The antibody covers a largely helical surface of a DUF739 family protein, where a patch of valine, leucine and isoleucine side chains lies among lysines, aspartates and a loop asparagine. The structures and effects on binding described here are all computational predictions, not measurements.

Target sequence: MGYTYDKLRGRIIEKYGSQEKYADVLGISTNSLSKKMTGKTGFSQKDITIWADLLNIDKAEYGEYFFN

Starting antibody Fv: VH: QVQLQESGPGLVKPSQTLSLTCSFSGFSLSSDFHVAGWIRQPSGKGLEWLAHIYHRNYKRYNPSLKSRLTISKDTSKNQVSLKITSVTAADTAVYFCAHRLLGYTGFAYWGQGTLVTVSS VL: DIQMTQSTSSLSASVGDRVTITCRASQSISKHLNWYQQKPGKAVKLLIYYASTLQSGVPSRFSGSGSGTDYTLTISSLQQEDFATYFCQQHYDLPYTFGQGTKLEIK

Numbering is sequential along each chain and follows no antibody scheme. At the start, heavy Phe33, Tyr54, Tyr58 and Leu102 rest against target Lys46, Leu54, Val25 and Ile50, respectively. Heavy Arg100 forms a salt bridge with target Asp53, while the light chain engages target Lys15 and Asn56. Each mutant is built on and compared with the best design so far, called the reference.

Heavy R100I with light Y50Q is predicted to impair binding. The mutant cannot be placed reliably on the target, but isoleucine cannot reproduce the salt bridge from heavy Arg100 to target Asp53. That seems the likelier cause, since light Tyr50 only grazes target Asp58.

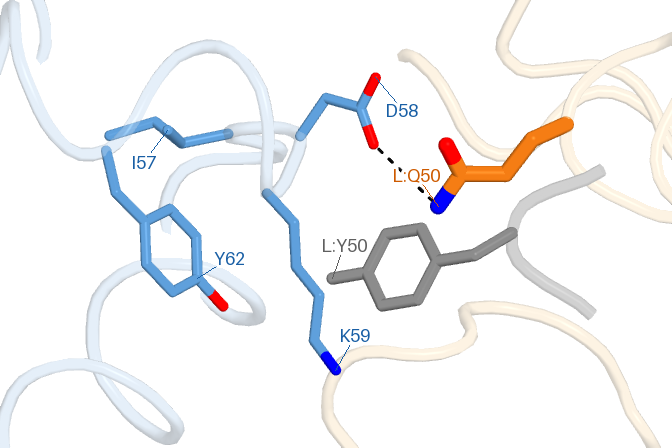
Light Y50Q is shown near target Ile57, Asp58, Lys59 and Tyr62, with the old side chain gray, the new one orange and target residues blue. Here and below, any dashes link polar atoms that lie close in one sampled model; the description keeps to bonds found in a majority of the models.

Heavy Y58F with light Y50F and D93E leaves predicted affinity about the same, so the reference stays. The new contacts are uncertain, but the chemistry is conservative. Heavy Phe58 keeps a ring that could lie on target Val25, and light Glu93 keeps the charge that pairs with target Lys15.

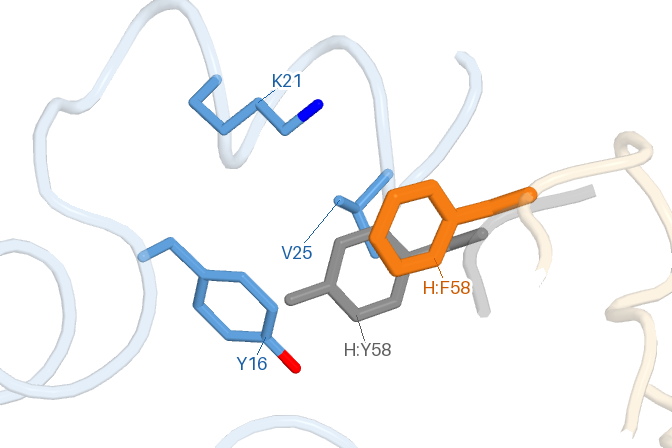
Heavy Y58F is shown with target Tyr16, Lys21 and Val25.

With heavy R100K and light K31E and Y50D, predicted binding is weaker. No dependable pose emerges, and light Lys31 has no steady contact to lose. Lysine may be a poor stand-in for arginine's broad guanidinium group at target Asp53, or light Asp50 may repel target Asp58.

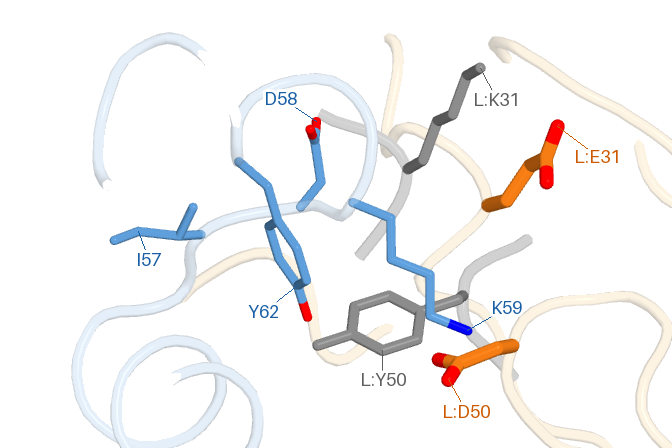
Light Y50D and K31E appear with target Ile57, Asp58, Lys59 and Tyr62.

Combining heavy Y58Q and G103L with light H32Y is predicted to be harmful. The substitutions remove a ring from target Val25, add bulk beside target Thr49 and Asp53, and replace a histidine that hydrogen-bonds to the backbone of target Asn56. Any could matter, and the mutant's placement is too uncertain to tell.

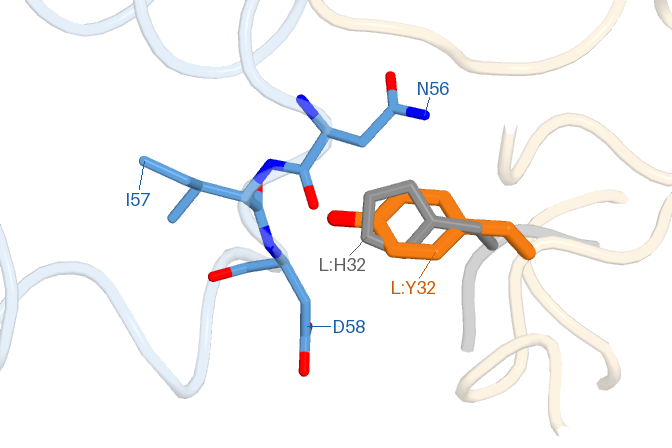
Light H32Y is drawn beside target Asn56, Ile57 and Asp58.

Heavy F33D alone is predicted to improve binding greatly, and this mutant becomes the reference. In CDR-H1, the phenylalanine lies against target Lys46, whereas the aspartate has no steady partner. Elsewhere, heavy Tyr104 gains packing against target Lys59 and light His32 loses its packing against target Asn56. These contacts do not explain so large a gain. Possibly an acid suits the positive charge of target Lys46 at a distance, or removing the ring lets the loops settle differently.

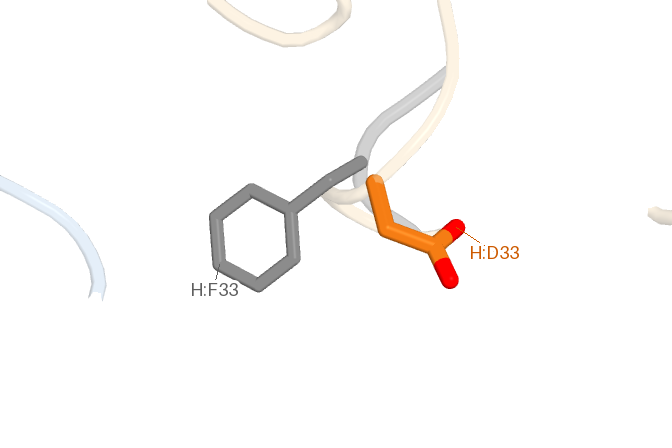
Heavy F33D is shown with the old binder laid onto the new pose and no target residue near enough to draw.

Predicted affinity is far lower with heavy Y54V, L102G and G103I. In the reference, heavy Tyr54 and the backbone of heavy Gly103 hydrogen-bond to target Asp53, while heavy Leu102 covers target Thr49, Ile50 and Asp53. The mutant has no trustworthy pose, but it plausibly strips away packing while crowding the space beside the CDR-H3 backbone.

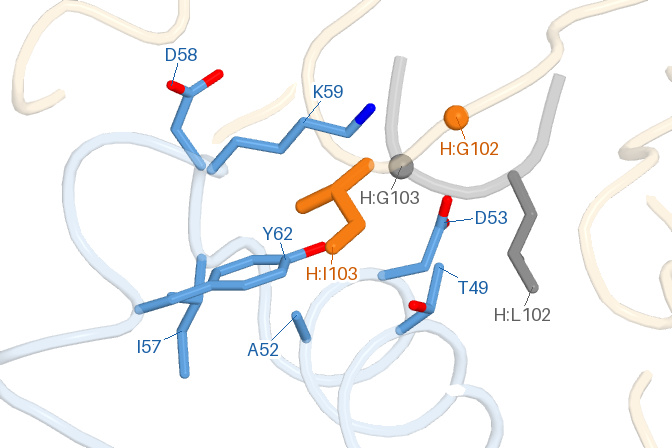
Heavy G103I and L102G are laid onto the earlier design's pose, near target residues including Thr49, Ala52 and Asp53.

Heavy Y54L with light H32Y and H91N makes predicted binding much weaker. Light Asn91 keeps the backbone bond to target Asn56, and light Tyr32 spreads over target Asn56, Ile57 and Asp58. However, target Asp53 loses its hydrogen bonds to heavy positions 54 and 103, bonding instead to heavy His52 and Arg60. That rearrangement may cost more than the added contacts return.

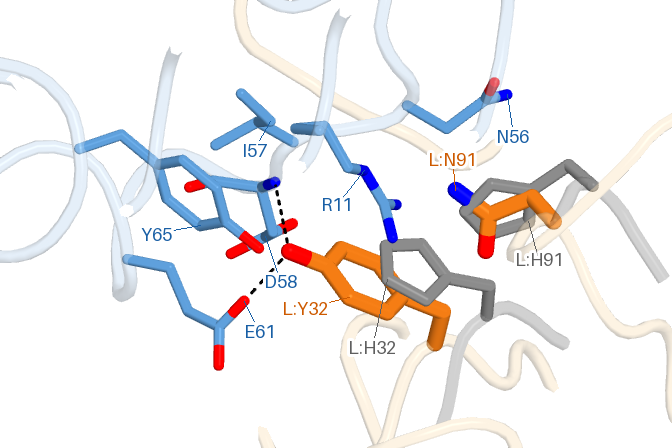
Light H32Y and H91N are shown among target residues including Asn56, Ile57, Asp58 and Glu61.

Heavy H55F and Y58I with light Y50K are predicted to be helpful, and all three carry forward. Heavy Ile58 retains the packing against target Val25, Leu26, Ile50 and Leu54, though it gives up tyrosine's hydrogen bond to the target backbone. An aliphatic side chain thus appears sufficient for this greasy patch. Heavy Phe55 just brushes target Ile50, and light Lys50 has less contact with target Asp58 than the tyrosine did. Meanwhile, heavy Arg56 gains a salt bridge to target Asp47, and heavy Tyr104 largely lets go of target Lys59. No single substitution can claim the gain.

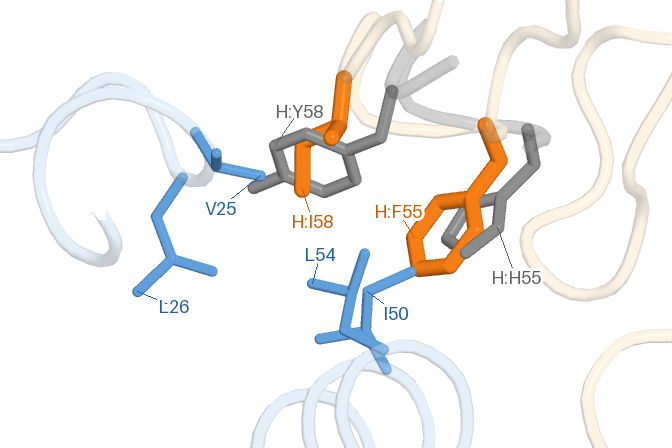
Heavy Y58I and H55F appear with target Val25, Leu26, Ile50 and Leu54.

Heavy Y104W is predicted to be harmless but no better, and is not kept. The tyrosine only skims target Lys59, and the tryptophan makes similarly glancing contact with target Asp53 and Lys59. A larger ring seems to find little to bury here.

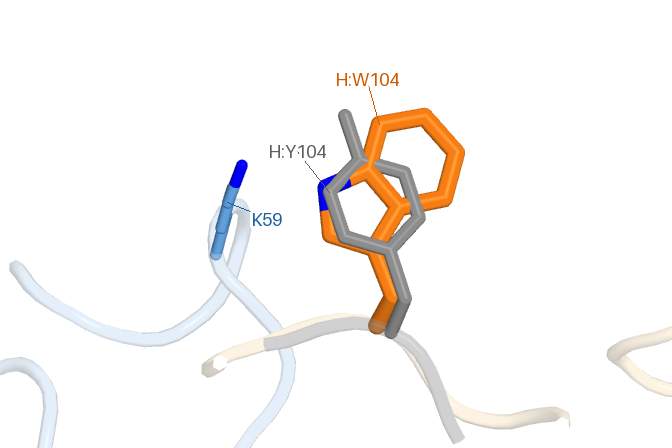
Heavy Y104W is drawn next to target Lys59.

Heavy D32E, Y54M and R60F together are predicted to impair binding severely. Heavy Asp32 forms a salt bridge with target Lys46 that the longer glutamate fails to keep, despite its identical charge. Heavy Met54 and Phe60 still pack against the target, but the hydrogen bonds to target Asp53 and Tyr16 are gone. The combined loss of polar contacts is a reasonable explanation.

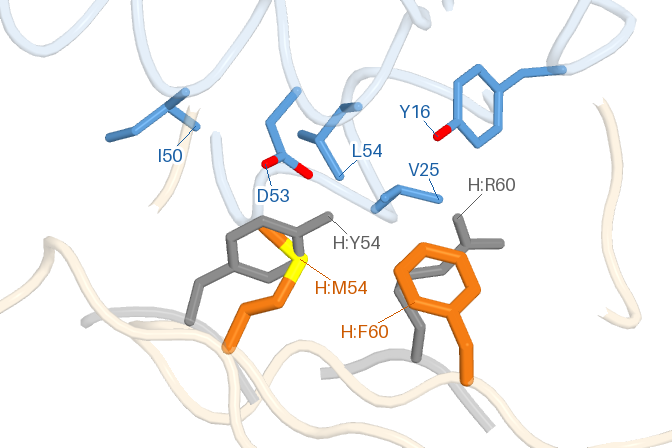
Heavy Y54M and R60F are shown with target Tyr16, Val25, Ile50, Asp53 and Leu54.

Light Y92S makes little difference to predicted binding, and the reference stands. This CDR-L3 position hydrogen-bonds to target Lys15 and Asn56 through its backbone. Serine does the same, which probably explains why the ring is dispensable.

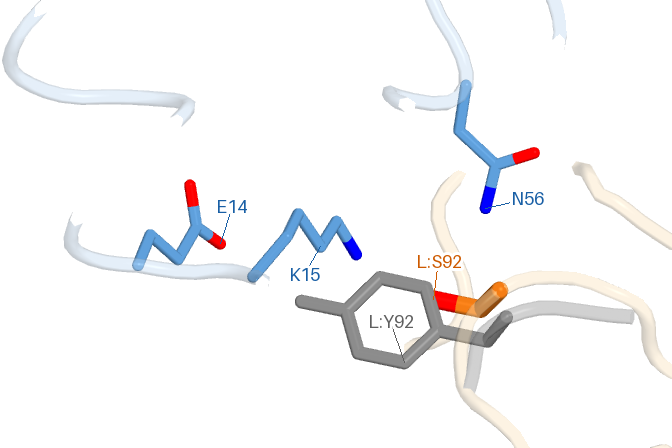
Light Y92S appears beside target Glu14, Lys15 and Asn56.

For heavy L102Q with light K50L and H91Y, predicted affinity is much lower. Heavy Gln102 gains a hydrogen bond to target Thr49, but stops packing against target Asp53 and brings a polar group to target Ile50. Light Leu50 sets a hydrocarbon against target Asp58. Light Tyr91 loses the backbone bond to target Asn56, and light Asp93 loses its salt bridge to target Lys15, so the damage may be spread over both chains.

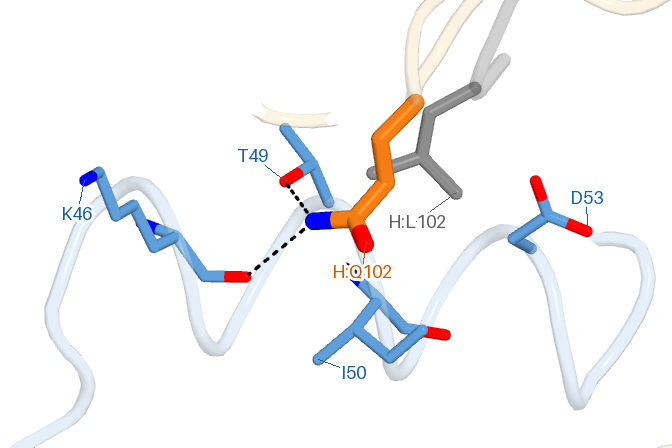
Heavy L102Q is drawn with target Lys46, Thr49, Ile50 and Asp53.

Heavy Y54F and R100Q with light H91N are predicted to be very harmful. The mutant's geometry is unresolved, but the heavy substitutions remove a hydroxyl and a positive charge that both engage target Asp53. This suggests that the aspartate needs its polar partners, although the light substitution may contribute.

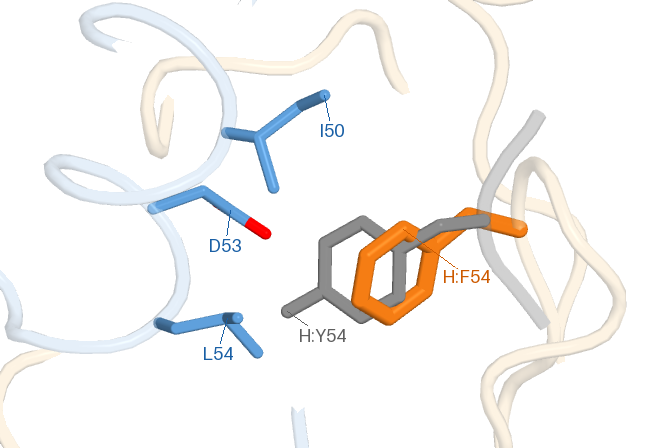
Heavy Y54F is shown beside target Ile50, Asp53 and Leu54.

Predicted binding is essentially unchanged by heavy Y54L with light K50Y and Y92D, and none is adopted. Heavy Leu54 hardly reaches target Asp53 and Leu54, and heavy Arg56 loses its bridge to target Asp47. In exchange, light Asp92 forms salt bridges with target Arg11 and Lys15, and light Tyr50 lies across target Asp58, Ala60 and Glu61. Gains on the light chain may be offsetting losses on the heavy.

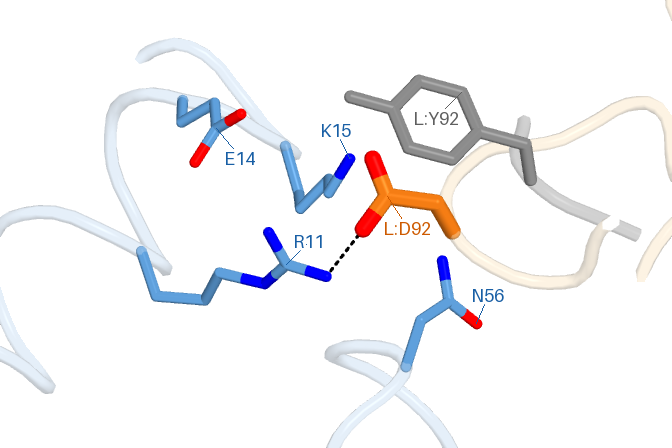
Light Y92D appears with target Arg11, Glu14, Lys15 and Asn56.

With heavy F55Y and light H32Q, predicted affinity is higher, and both are kept. Heavy Tyr55 settles against target Ile50, which the phenylalanine only brushed. Light Gln32 makes less contact with target Asn56 than the histidine did, but light Lys50 now forms a salt bridge with target Asp58. The added packing and charge pairing may outweigh the lost hydrogen bond from heavy Arg60 to target Tyr16, though the two substitutions cannot be separated.

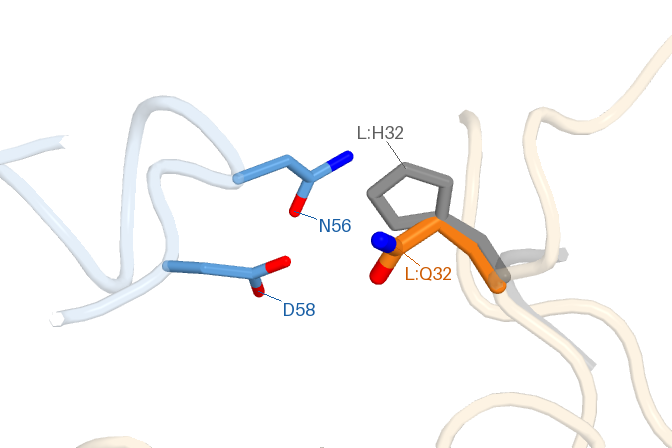
Light H32Q is drawn near target Asn56 and Asp58.

This last mutant is the best overall, with predicted binding far stronger than at the start and a confidently modelled interface. Its net substitutions are heavy F33D, H55Y and Y58I and light H32Q and Y50K.

Final sequence: VH: QVQLQESGPGLVKPSQTLSLTCSFSGFSLSSDDHVAGWIRQPSGKGLEWLAHIYYRNIKRYNPSLKSRLTISKDTSKNQVSLKITSVTAADTAVYFCAHRLLGYTGFAYWGQGTLVTVSS VL: DIQMTQSTSSLSASVGDRVTITCRASQSISKQLNWYQQKPGKAVKLLIYKASTLQSGVPSRFSGSGSGTDYTLTISSLQQEDFATYFCQQHYDLPYTFGQGTKLEIK

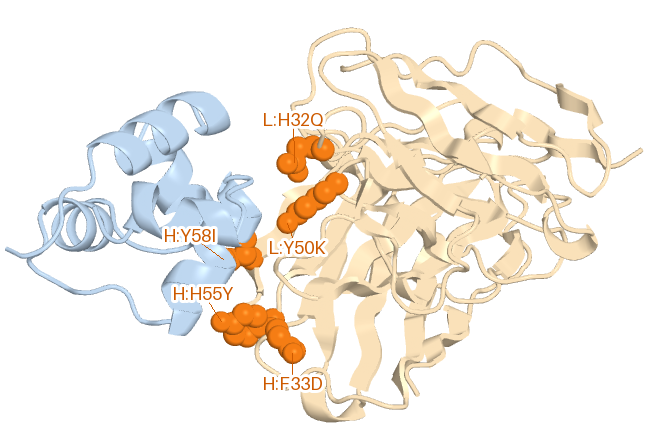
The whole final complex is shown with the target pale blue, the binder pale orange and side chains that differ from the start as orange spheres.

The predictions favor a binder that surrounds target Asp53 with a salt bridge from heavy Arg100 and hydrogen bonds from heavy Tyr54 and the backbone of heavy Gly103. The neighboring patch of target Val25, Leu26, Ile50 and Leu54 suits aliphatic or aromatic cover, here from heavy Tyr54, Tyr55, Ile58 and Leu102. Around it, charges are matched: heavy Asp32 with target Lys46, heavy Arg56 with target Asp47, and light Lys50 with target Asp58. Light positions 91 and 92 hold target Asn56 and Lys15 through backbone bonds. The clearest single preference is aspartate over phenylalanine at heavy 33, while light 92 tolerates serine and heavy 104 tolerates tryptophan.

The predictions argue against replacing heavy Arg100, shrinking heavy Leu102 or making it polar, adding bulk at heavy Gly103, and changing light His91. Losing heavy Tyr54 is also risky, being tolerated only alongside new light-chain contacts. These warnings all come from combined substitutions, so they apply more firmly to the network of contacts than to any one residue.